Mutating a nanobody against Acinetobacter GrlR

The target is the negative regulator GrlR from Acinetobacter, possibly just one domain of it: MKDGIFYVVFRNSGHGFGEGTVVINNNKINGGDPNHTYSGHIEDNLVKLTVHKHRKSALSIFDQESNYRINLTFQESGFGFSLKGHVEDNQNITIEADAKFIGELAI

The starting nanobody (VHH) is: QVQLQESGGGLVQAGGSLRLSCAASGSNGYFYYWGWYRQAPGKQRELVAHSIRDMFDKYADSVKGRFTISRDNAKNTVYLQMNSLKPEDTAVYYCNAYRRIDFGRWGSYWGQGTQVTVSS

Backbone model:
Amino acid sequence: MKDGIFYVVFRNSGHGFGEGTVVINNNKINGGDPNHTYSGHIEDNLVKLTVHKHRKSALSIFDQESNYRINLTFQESGFGFSLKGHVEDNQNITIEADAKFIGELAI
Amino acid sequence: QVQLQESGGGLVQAGGSLRLSCAASGSNGYFYYWGWYRQAPGKQRELVAHSIRDMFDKYADSVKGRFTISRDNAKNTVYLQMNSLKPEDTAVYYCNAYRRIDFGRWGSYWGQGTQVTVSS
Repeated sequence: MKDGIFYVVFRNSGHGFGEGTVVINNNKINGGDPNHTYSGHIEDNLVKLTVHKHRKSALSIFDQESNYRINLTFQESGFGFSLKGHVEDNQNITIEADAKFIGELAI
Repeated sequence: QVQLQESGGGLVQAGGSLRLSCAASGSNGYFYYWGWYRQAPGKQRELVAHSIRDMFDKYADSVKGRFTISRDNAKNTVYLQMNSLKPEDTAVYYCNAYRRIDFGRWGSYWGQGTQVTVSS
């Protein structure tokens, strides 16, 4: 993935829908949504994220109360990237996401 | 309360076309996600296509090039144009939508389904 600002949408058939923004810079990925922050890195076609639920009363599509890890593989698509993976400690929580480049980083 | 209603299903010969519609009632809000799913007898429900914020259109591999999702935000309606239909496309087709209710909260809605039957 190239450096930039990405709009991201997520879904898990058991937990619904979410959307957020991430920044990718030098294989590091950081971002958030109204309920979560994301931080991690990109290795080849793998994204390794730590997700922190920063809003205690919110329902999360990840169904977790604290920090947890998500491993996603990605591939190019017409709109940008399609991602798929699981919560690391719970293979039953599958995550699908789509990412689209929406802007350059400041220099 | 928000309700989704599918229409446009029916019986068609292989190679034919159908256009499904799904309209939301009970809300004037913007629906960020529209999805079409299908379930054949004895199978799990599967994603056919989805459209997110008019930015992400995605299709199952089995329908790429044959099916097209589109939406009319003014009418709170999503469509699925199904061309070159095959017997394998026979299923009940469901629409699914998400709308933002509040900061960080999403409402999830499902239709009742519409039968599509493709005869050989």

The site on GrlR is mostly strands, including Tyr7, Val9, Arg11, His15 through Thr21, Glu96 and Asp98 through Lys100. Loops contribute Ser13, Gly14, Pro34, Asn35 and Phe79. Numbering runs sequentially along each chain, with no antibody scheme, and every mutation is in the binder. All structures and binding effects here are computed, not measured.

The first variant has Phe56Pro in CDR2 and Tyr98Phe in CDR3, and the model says the pair strengthens the interface. The starting nanobody has no reliable placement on GrlR. Now Pro56 rests against target Phe79, and Phe98 lies along target Gly14, His15, Gly16 and Phe17, where the glycines leave backbone accessible to a flat ring. Both mutations are kept.

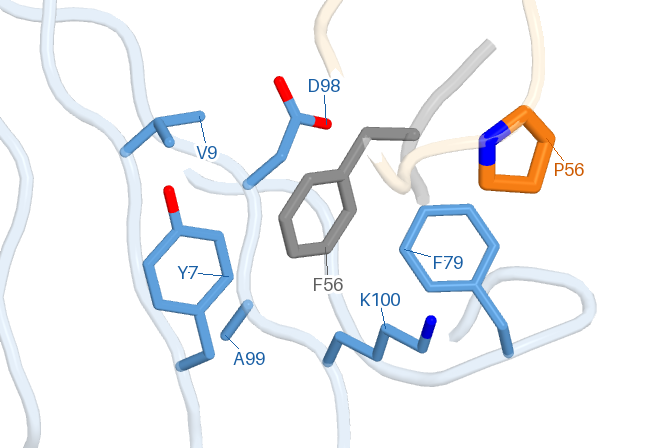
Phe56Pro near target Tyr7, Phe79 and Lys100, with the old side chain gray, the new one orange and target residues blue. Only one of the repeated predictions is pictured each time, with dashes for its possible hydrogen bonds; the text follows the consensus of the predictions, so the two can differ.

Here's the takeaway for Phe103Val with Ser108Arg: predicted binding deteriorates. Binder Phe103 had touched target Pro34 and made a backbone hydrogen bond to target Arg55, while Ser108 bonded to the backbone of target Gly14. The variant cannot be placed with confidence, so either the lost ring or the bulky new charge could be responsible. Neither mutation stays.

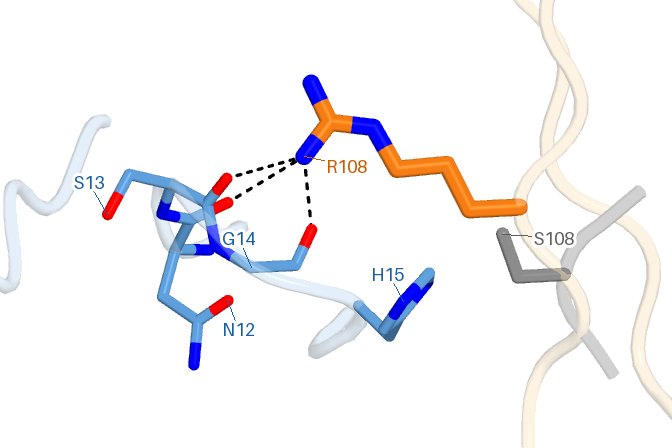
Ser108Arg beside target Asn12, Ser13, Gly14 and His15.

Combining Tyr32Met in CDR1 with Phe103Trp and Arg105Asn in CDR3 is a predicted gain for binding. Met32 still meets target Phe17, Trp103 keeps the contacts with target Pro34 and Arg55, and position 105 has no stable partner before or after. Binder Met55 even loses target Lys100, so the contacts don't explain the gain. All three carry forward.

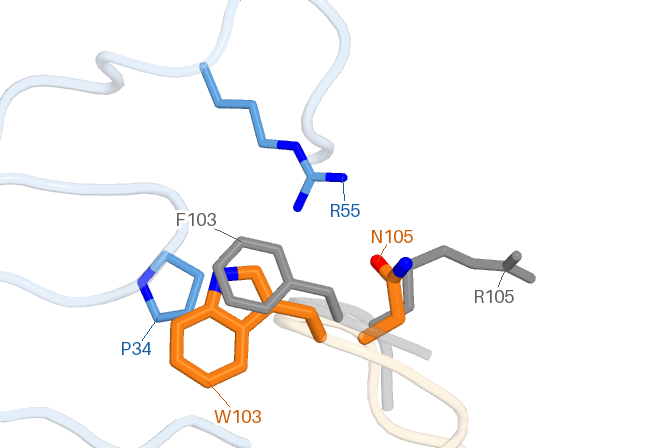
Phe103Trp and Arg105Asn, with target Pro34 and Arg55.

If Arg100Gln and Gly104Asp were made in CDR3, binding would probably be compromised. Gln100 gives up the salt bridge to target Glu19. Asp104 forms a new one with target Arg55, but binder Trp103 loses its backbone hydrogen bond to that arginine. The new charge pair apparently doesn't cover the losses, and both mutations are dropped.

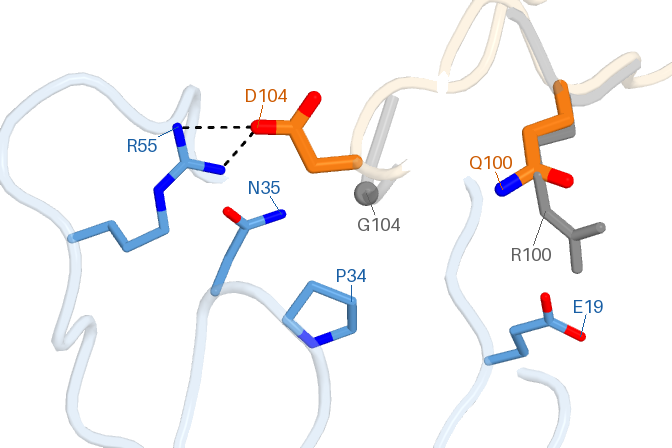
Gly104Asp and Arg100Gln, with target Glu19, Pro34, Asn35 and Arg55.

The model says Met55Phe, alone in CDR2, strengthens the interface. Methionine reached target Tyr7, Val9 and Asp98, and phenylalanine keeps those while adding Phe79, Ala99 and Lys100. Binder Trp106 also picks up target Gly18. The broad ring probably does a better job of filling this patch of hydrophobic groups and side-chain stems. Phe55 joins the best design so far.

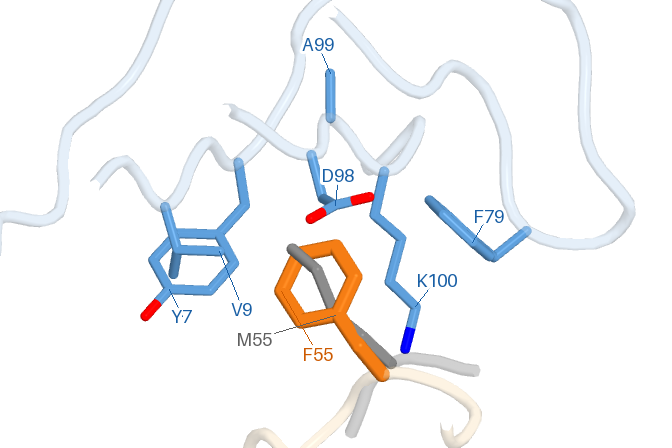
Met55Phe among target Tyr7, Val9, Phe79, Asp98, Ala99 and Lys100.

For the reversion Phe98Tyr, the takeaway is that modelled binding holds about steady. Tyrosine covers much the same stretch, reaches target Arg11 and hydrogen bonds to the backbone of target Gly14 and His15. Those bonds may only repay the cost of taking a hydroxyl out of water. This hints that Pro56 mattered more in the first variant, though the background has since changed. Phe98 stays.

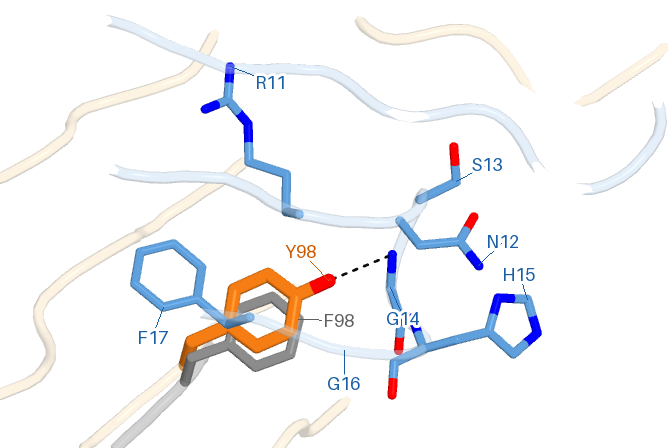
Phe98Tyr along target Arg11 through Phe17.

His50Gln with Gly104Leu is roughly binding-neutral in the prediction. Binder position 50 only grazes the target either way. Leu104 keeps the backbone hydrogen bond to target Asn35 and adds contact with Pro34 and Arg55, while binder Lys58 gains a salt bridge to target Asp98. The extra contacts bring no clear benefit, and the pair is left out.

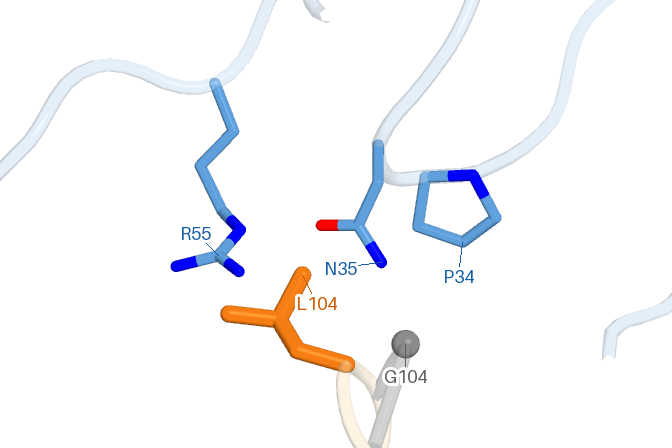
Gly104Leu beside target Pro34, Asn35 and Arg55.

If Phe55Tyr were made, binding would probably be severely compromised. One added hydroxyl leaves the nanobody without a dependable binding position. The Phe55 ring sits among target Tyr7, Val9 and Phe79, so a reasonable inference is that the hydroxyl finds too little room or no polar partner there. Phenylalanine is retained.

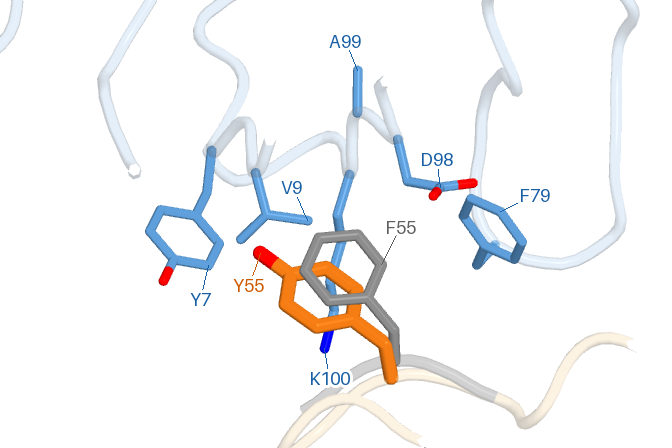
Phe55Tyr laid onto the earlier design's pose, with target Tyr7, Val9, Phe79 and Asp98 through Lys100.

Here's the takeaway for Tyr33Phe, Asp54Arg and Phe98Trp: computed binding deteriorates sharply. Previously, binder Tyr33 lay against target Arg11 and Phe17, Asp54 made a backbone hydrogen bond to target Lys100, and Phe98 covered target Gly14 through Phe17. Now no convincing complex emerges. A positive charge near that lysine or an oversized ring at 98 could be to blame, but nothing is isolated. All three are discarded.

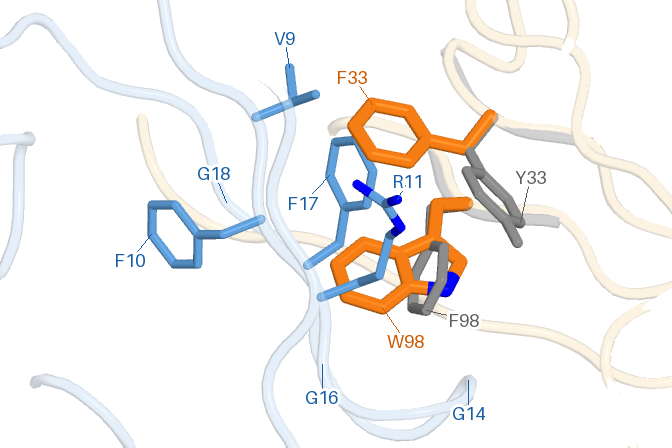
Phe98Trp and Tyr33Phe laid onto the earlier design's pose, near target Arg11, Gly14, Gly16 and Phe17.

Tyr33Glu with Gly104Ala is a predicted loss for binding. Glu33 keeps the tyrosine's partners and forms a salt bridge with target Arg11, and Ala104 preserves the backbone bond to target Asn35. Some contacts appear elsewhere, but binder Phe55 loses target Phe79 and binder Trp106 loses target Gly18. That aromatic packing may be worth more than the salt bridge. Neither mutation is kept.

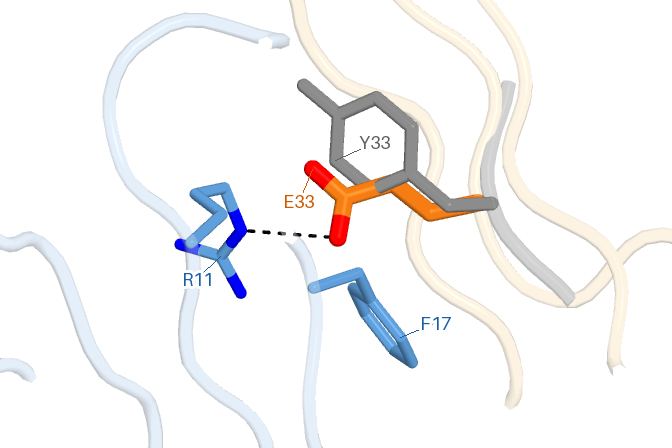
Tyr33Glu with target Arg11 and Phe17.

The model says Asn96Phe, at the base of CDR3, weakens the interface. Asparagine only brushed target Gly14, whereas the new ring reaches target Phe17. Meanwhile binder Met32 shifts from Phe17 to target Glu19, and binder Phe55 loses target Val9. The ring seems to compete for an already occupied surface, so Asn96 stays.

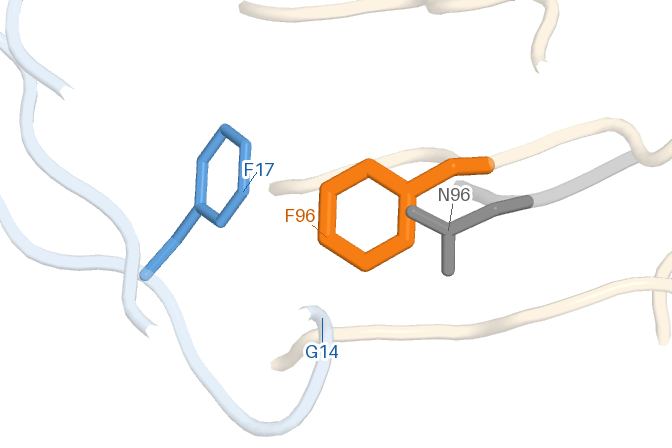
Asn96Phe with target Gly14 and Phe17.

With Tyr33Val and Phe98Ile, the takeaway is that expected binding deteriorates. Each new side chain touches only target Phe17, giving up target Arg11 in the first case and Gly14 through Gly16 in the second. Binder Trp110 also loses its hydrogen bond to the Gly14 backbone. Short, branched side chains probably cover this surface less well than rings. The pair is set aside.

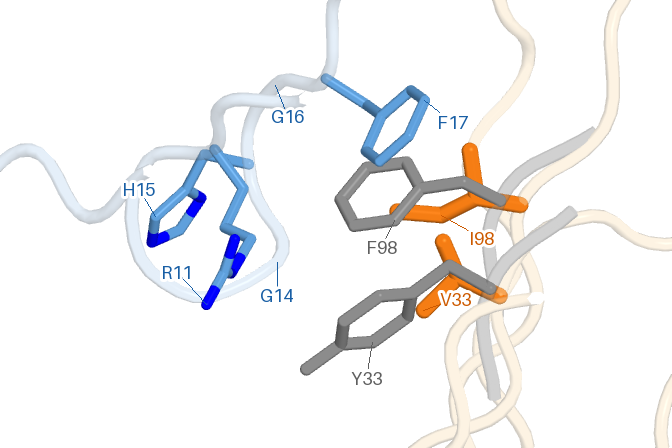
Phe98Ile and Tyr33Val, with target Arg11 and Gly14 through Phe17.

Trp106Phe with Ser108Ala, both in CDR3, is a computed gain for binding. Phe106 covers target Phe17, Gly18 and Glu19 just as tryptophan did, while Ala108 gives up the hydrogen bond to target Gly14. Binder Ile52 now reaches Phe17, and binder Asn105 bonds to target Asn35. Smaller side chains may let the loops settle better, although neither mutation can take sole credit. Both are adopted.

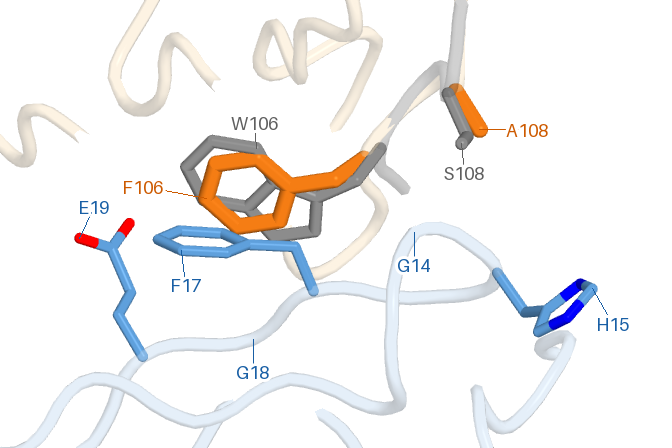
Trp106Phe and Ser108Ala, with target Gly14, His15 and Phe17 through Glu19.

If Met32Phe, Asn96Lys and Phe106Thr were made, binding would probably suffer badly. Phe32 adds target Val9 and Glu19, and Lys96 bonds to the backbone of target Asn12 and Gly14. However, Thr106 holds only target Phe17, binder Ile52 loses that residue, and binder Phe98 slips off target Gly14 and His15. Poorer coverage of this stretch is a plausible cause. None is carried forward.

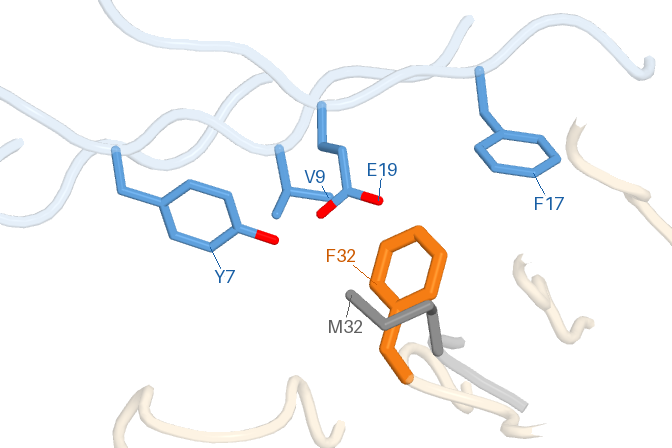
Met32Phe with target Tyr7, Val9, Phe17 and Glu19.

The model says Asn105Leu leaves the interface about as strong as before. A hydrogen bond to target Asn35 is exchanged for hydrophobic contact with target Leu59, apparently an even trade. The best design so far keeps Asn105.

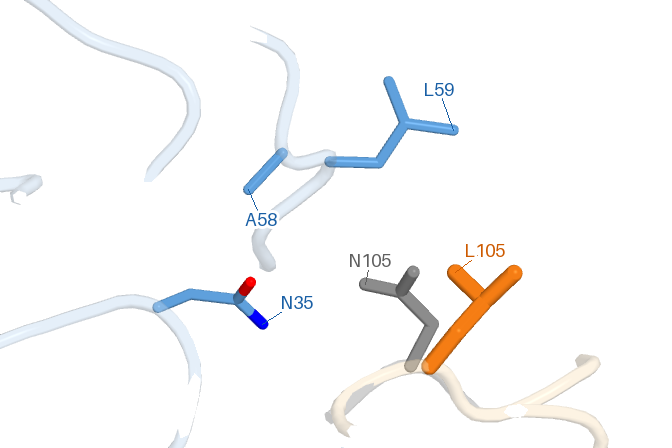
Asn105Leu with target Asn35, Ala58 and Leu59.

Here's the takeaway for Phe98Trp with Ala108Phe: predicted binding falls steeply. Despite its size, Trp98 touches only target Gly16 and Phe17, and Phe108 merely skims the target, as alanine did. Hydrogen bonds from binder Asn105 to target Asn35 and from binder Trp110 to target Gly14 disappear. The added bulk may hold CDR3 away from the surface. Both mutations are rejected.

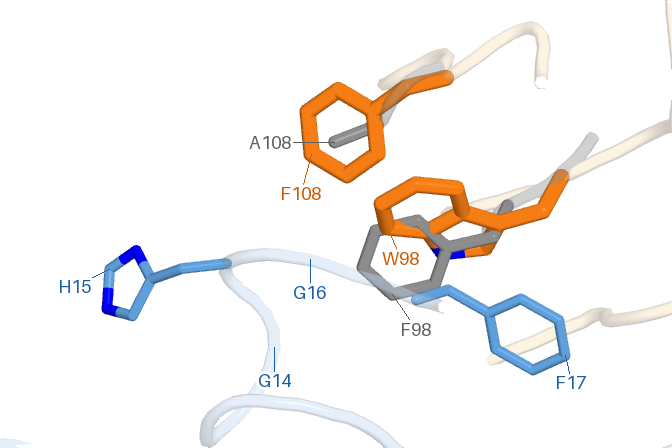
Phe98Trp and Ala108Phe along target Gly14 through Phe17.

Asp102Ser with Gly107Glu is a modelled gain for binding. Neither CDR3 position has a lasting target contact before or after, so the effect is presumably indirect, perhaps through loop shape. Binder Trp103 gains target Glu19 and Gly20, and binder Lys58 forms a salt bridge with target Glu96, while the loop's backbone bonds to target Arg55 and Asn35 are lost. Both mutations are kept.

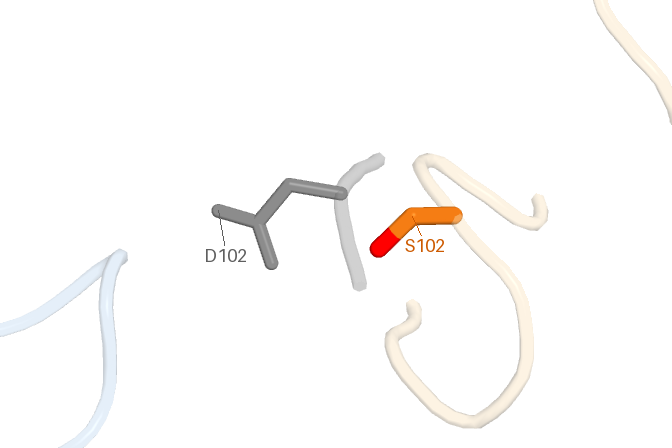
Asp102Ser, with no target residue close enough to be drawn.

If Ile52Val and Phe106Tyr were made, binding would probably be weakened. In CDR2, Ile52 spanned target Val9, Arg11 and Phe17, but valine reaches only Val9. Tyr106 keeps its packing and adds a hydrogen bond to target Glu19, while binder Tyr37 loses one to target Gly14. The shorter reach at 52 is a plausible culprit, though the hydroxyl could contribute. Neither is taken up.

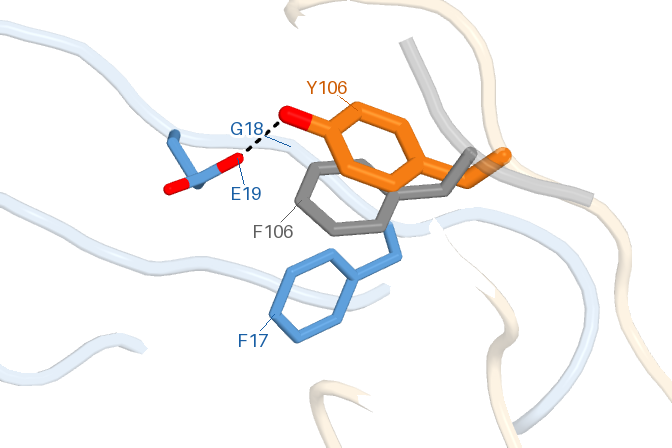
Phe106Tyr with target Phe17, Gly18 and Glu19.

The model says Gly104Thr with Phe106Asn greatly weakens the interface. Thr104 switches its backbone bond from target Glu19 to Asn35 and engages target Pro34 and Arg55. Asn106 touches target Phe17 and bonds to its backbone but uncovers Gly18 and Glu19, and binder Ile52 loses target Arg11 and Phe17. The new polar contacts seem a poor replacement for that packing, and both mutations are dropped.

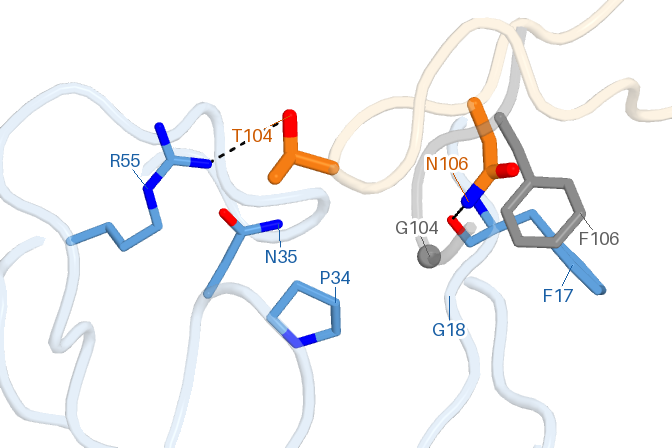
Gly104Thr and Phe106Asn, with the old binder laid onto the new pose, near target Phe17, Gly18, Pro34, Asn35 and Arg55.

The best design overall carries Tyr32Met, Met55Phe, Phe56Pro, Tyr98Phe, Asp102Ser, Phe103Trp, Arg105Asn, Trp106Phe, Gly107Glu and Ser108Ala. It has a confidently modelled interface and is predicted to bind far better than the start.

Its sequence is: QVQLQESGGGLVQAGGSLRLSCAASGSNGYFMYWGWYRQAPGKQRELVAHSIRDFPDKYADSVKGRFTISRDNAKNTVYLQMNSLKPEDTAVYYCNAFRRISWGNFEAYWGQGTQVTVSS

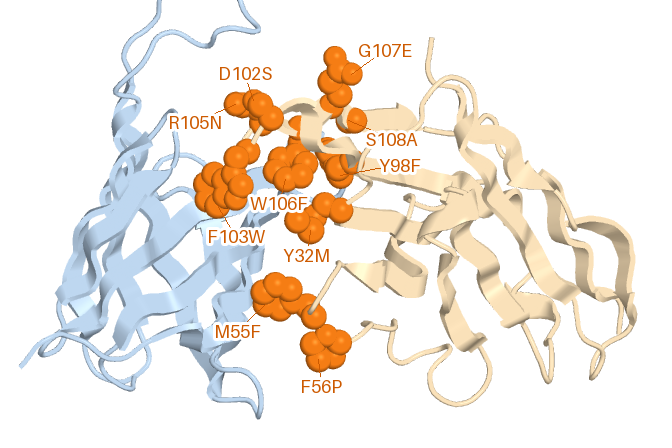
The whole final complex, with the target pale blue, the binder pale orange and side chains that differ from the start as orange spheres.

The predictions favor close, mostly nonpolar coverage of two areas of GrlR. At target Tyr7, Val9 and Phe79, they want phenylalanine at binder position 55, where methionine is weaker and tyrosine far weaker, with Pro56 alongside. Across target Gly14 through Gly20, they favor flat rings: phenylalanine or tyrosine at binder 98, phenylalanine at 106 and tryptophan at 103. Binder Met32, Tyr33 and Ile52 complete the packing around target Phe17. Binder Arg100 and Lys58 supply positive charges for target Glu19 and Glu96, while binder 105 accepts asparagine or leucine.

The clearest things the predictions advise against in the binder are a hydroxyl on the ring at 55 and phenylalanine at 96. On the less certain evidence of combined mutations, they also disfavor tryptophan or isoleucine at 98, small polar residues at 106, bulk at 108, shorter side chains at 33 and 52, and removing Arg100. An extra hydrogen bond or salt bridge is not expected to help if it costs the existing packing.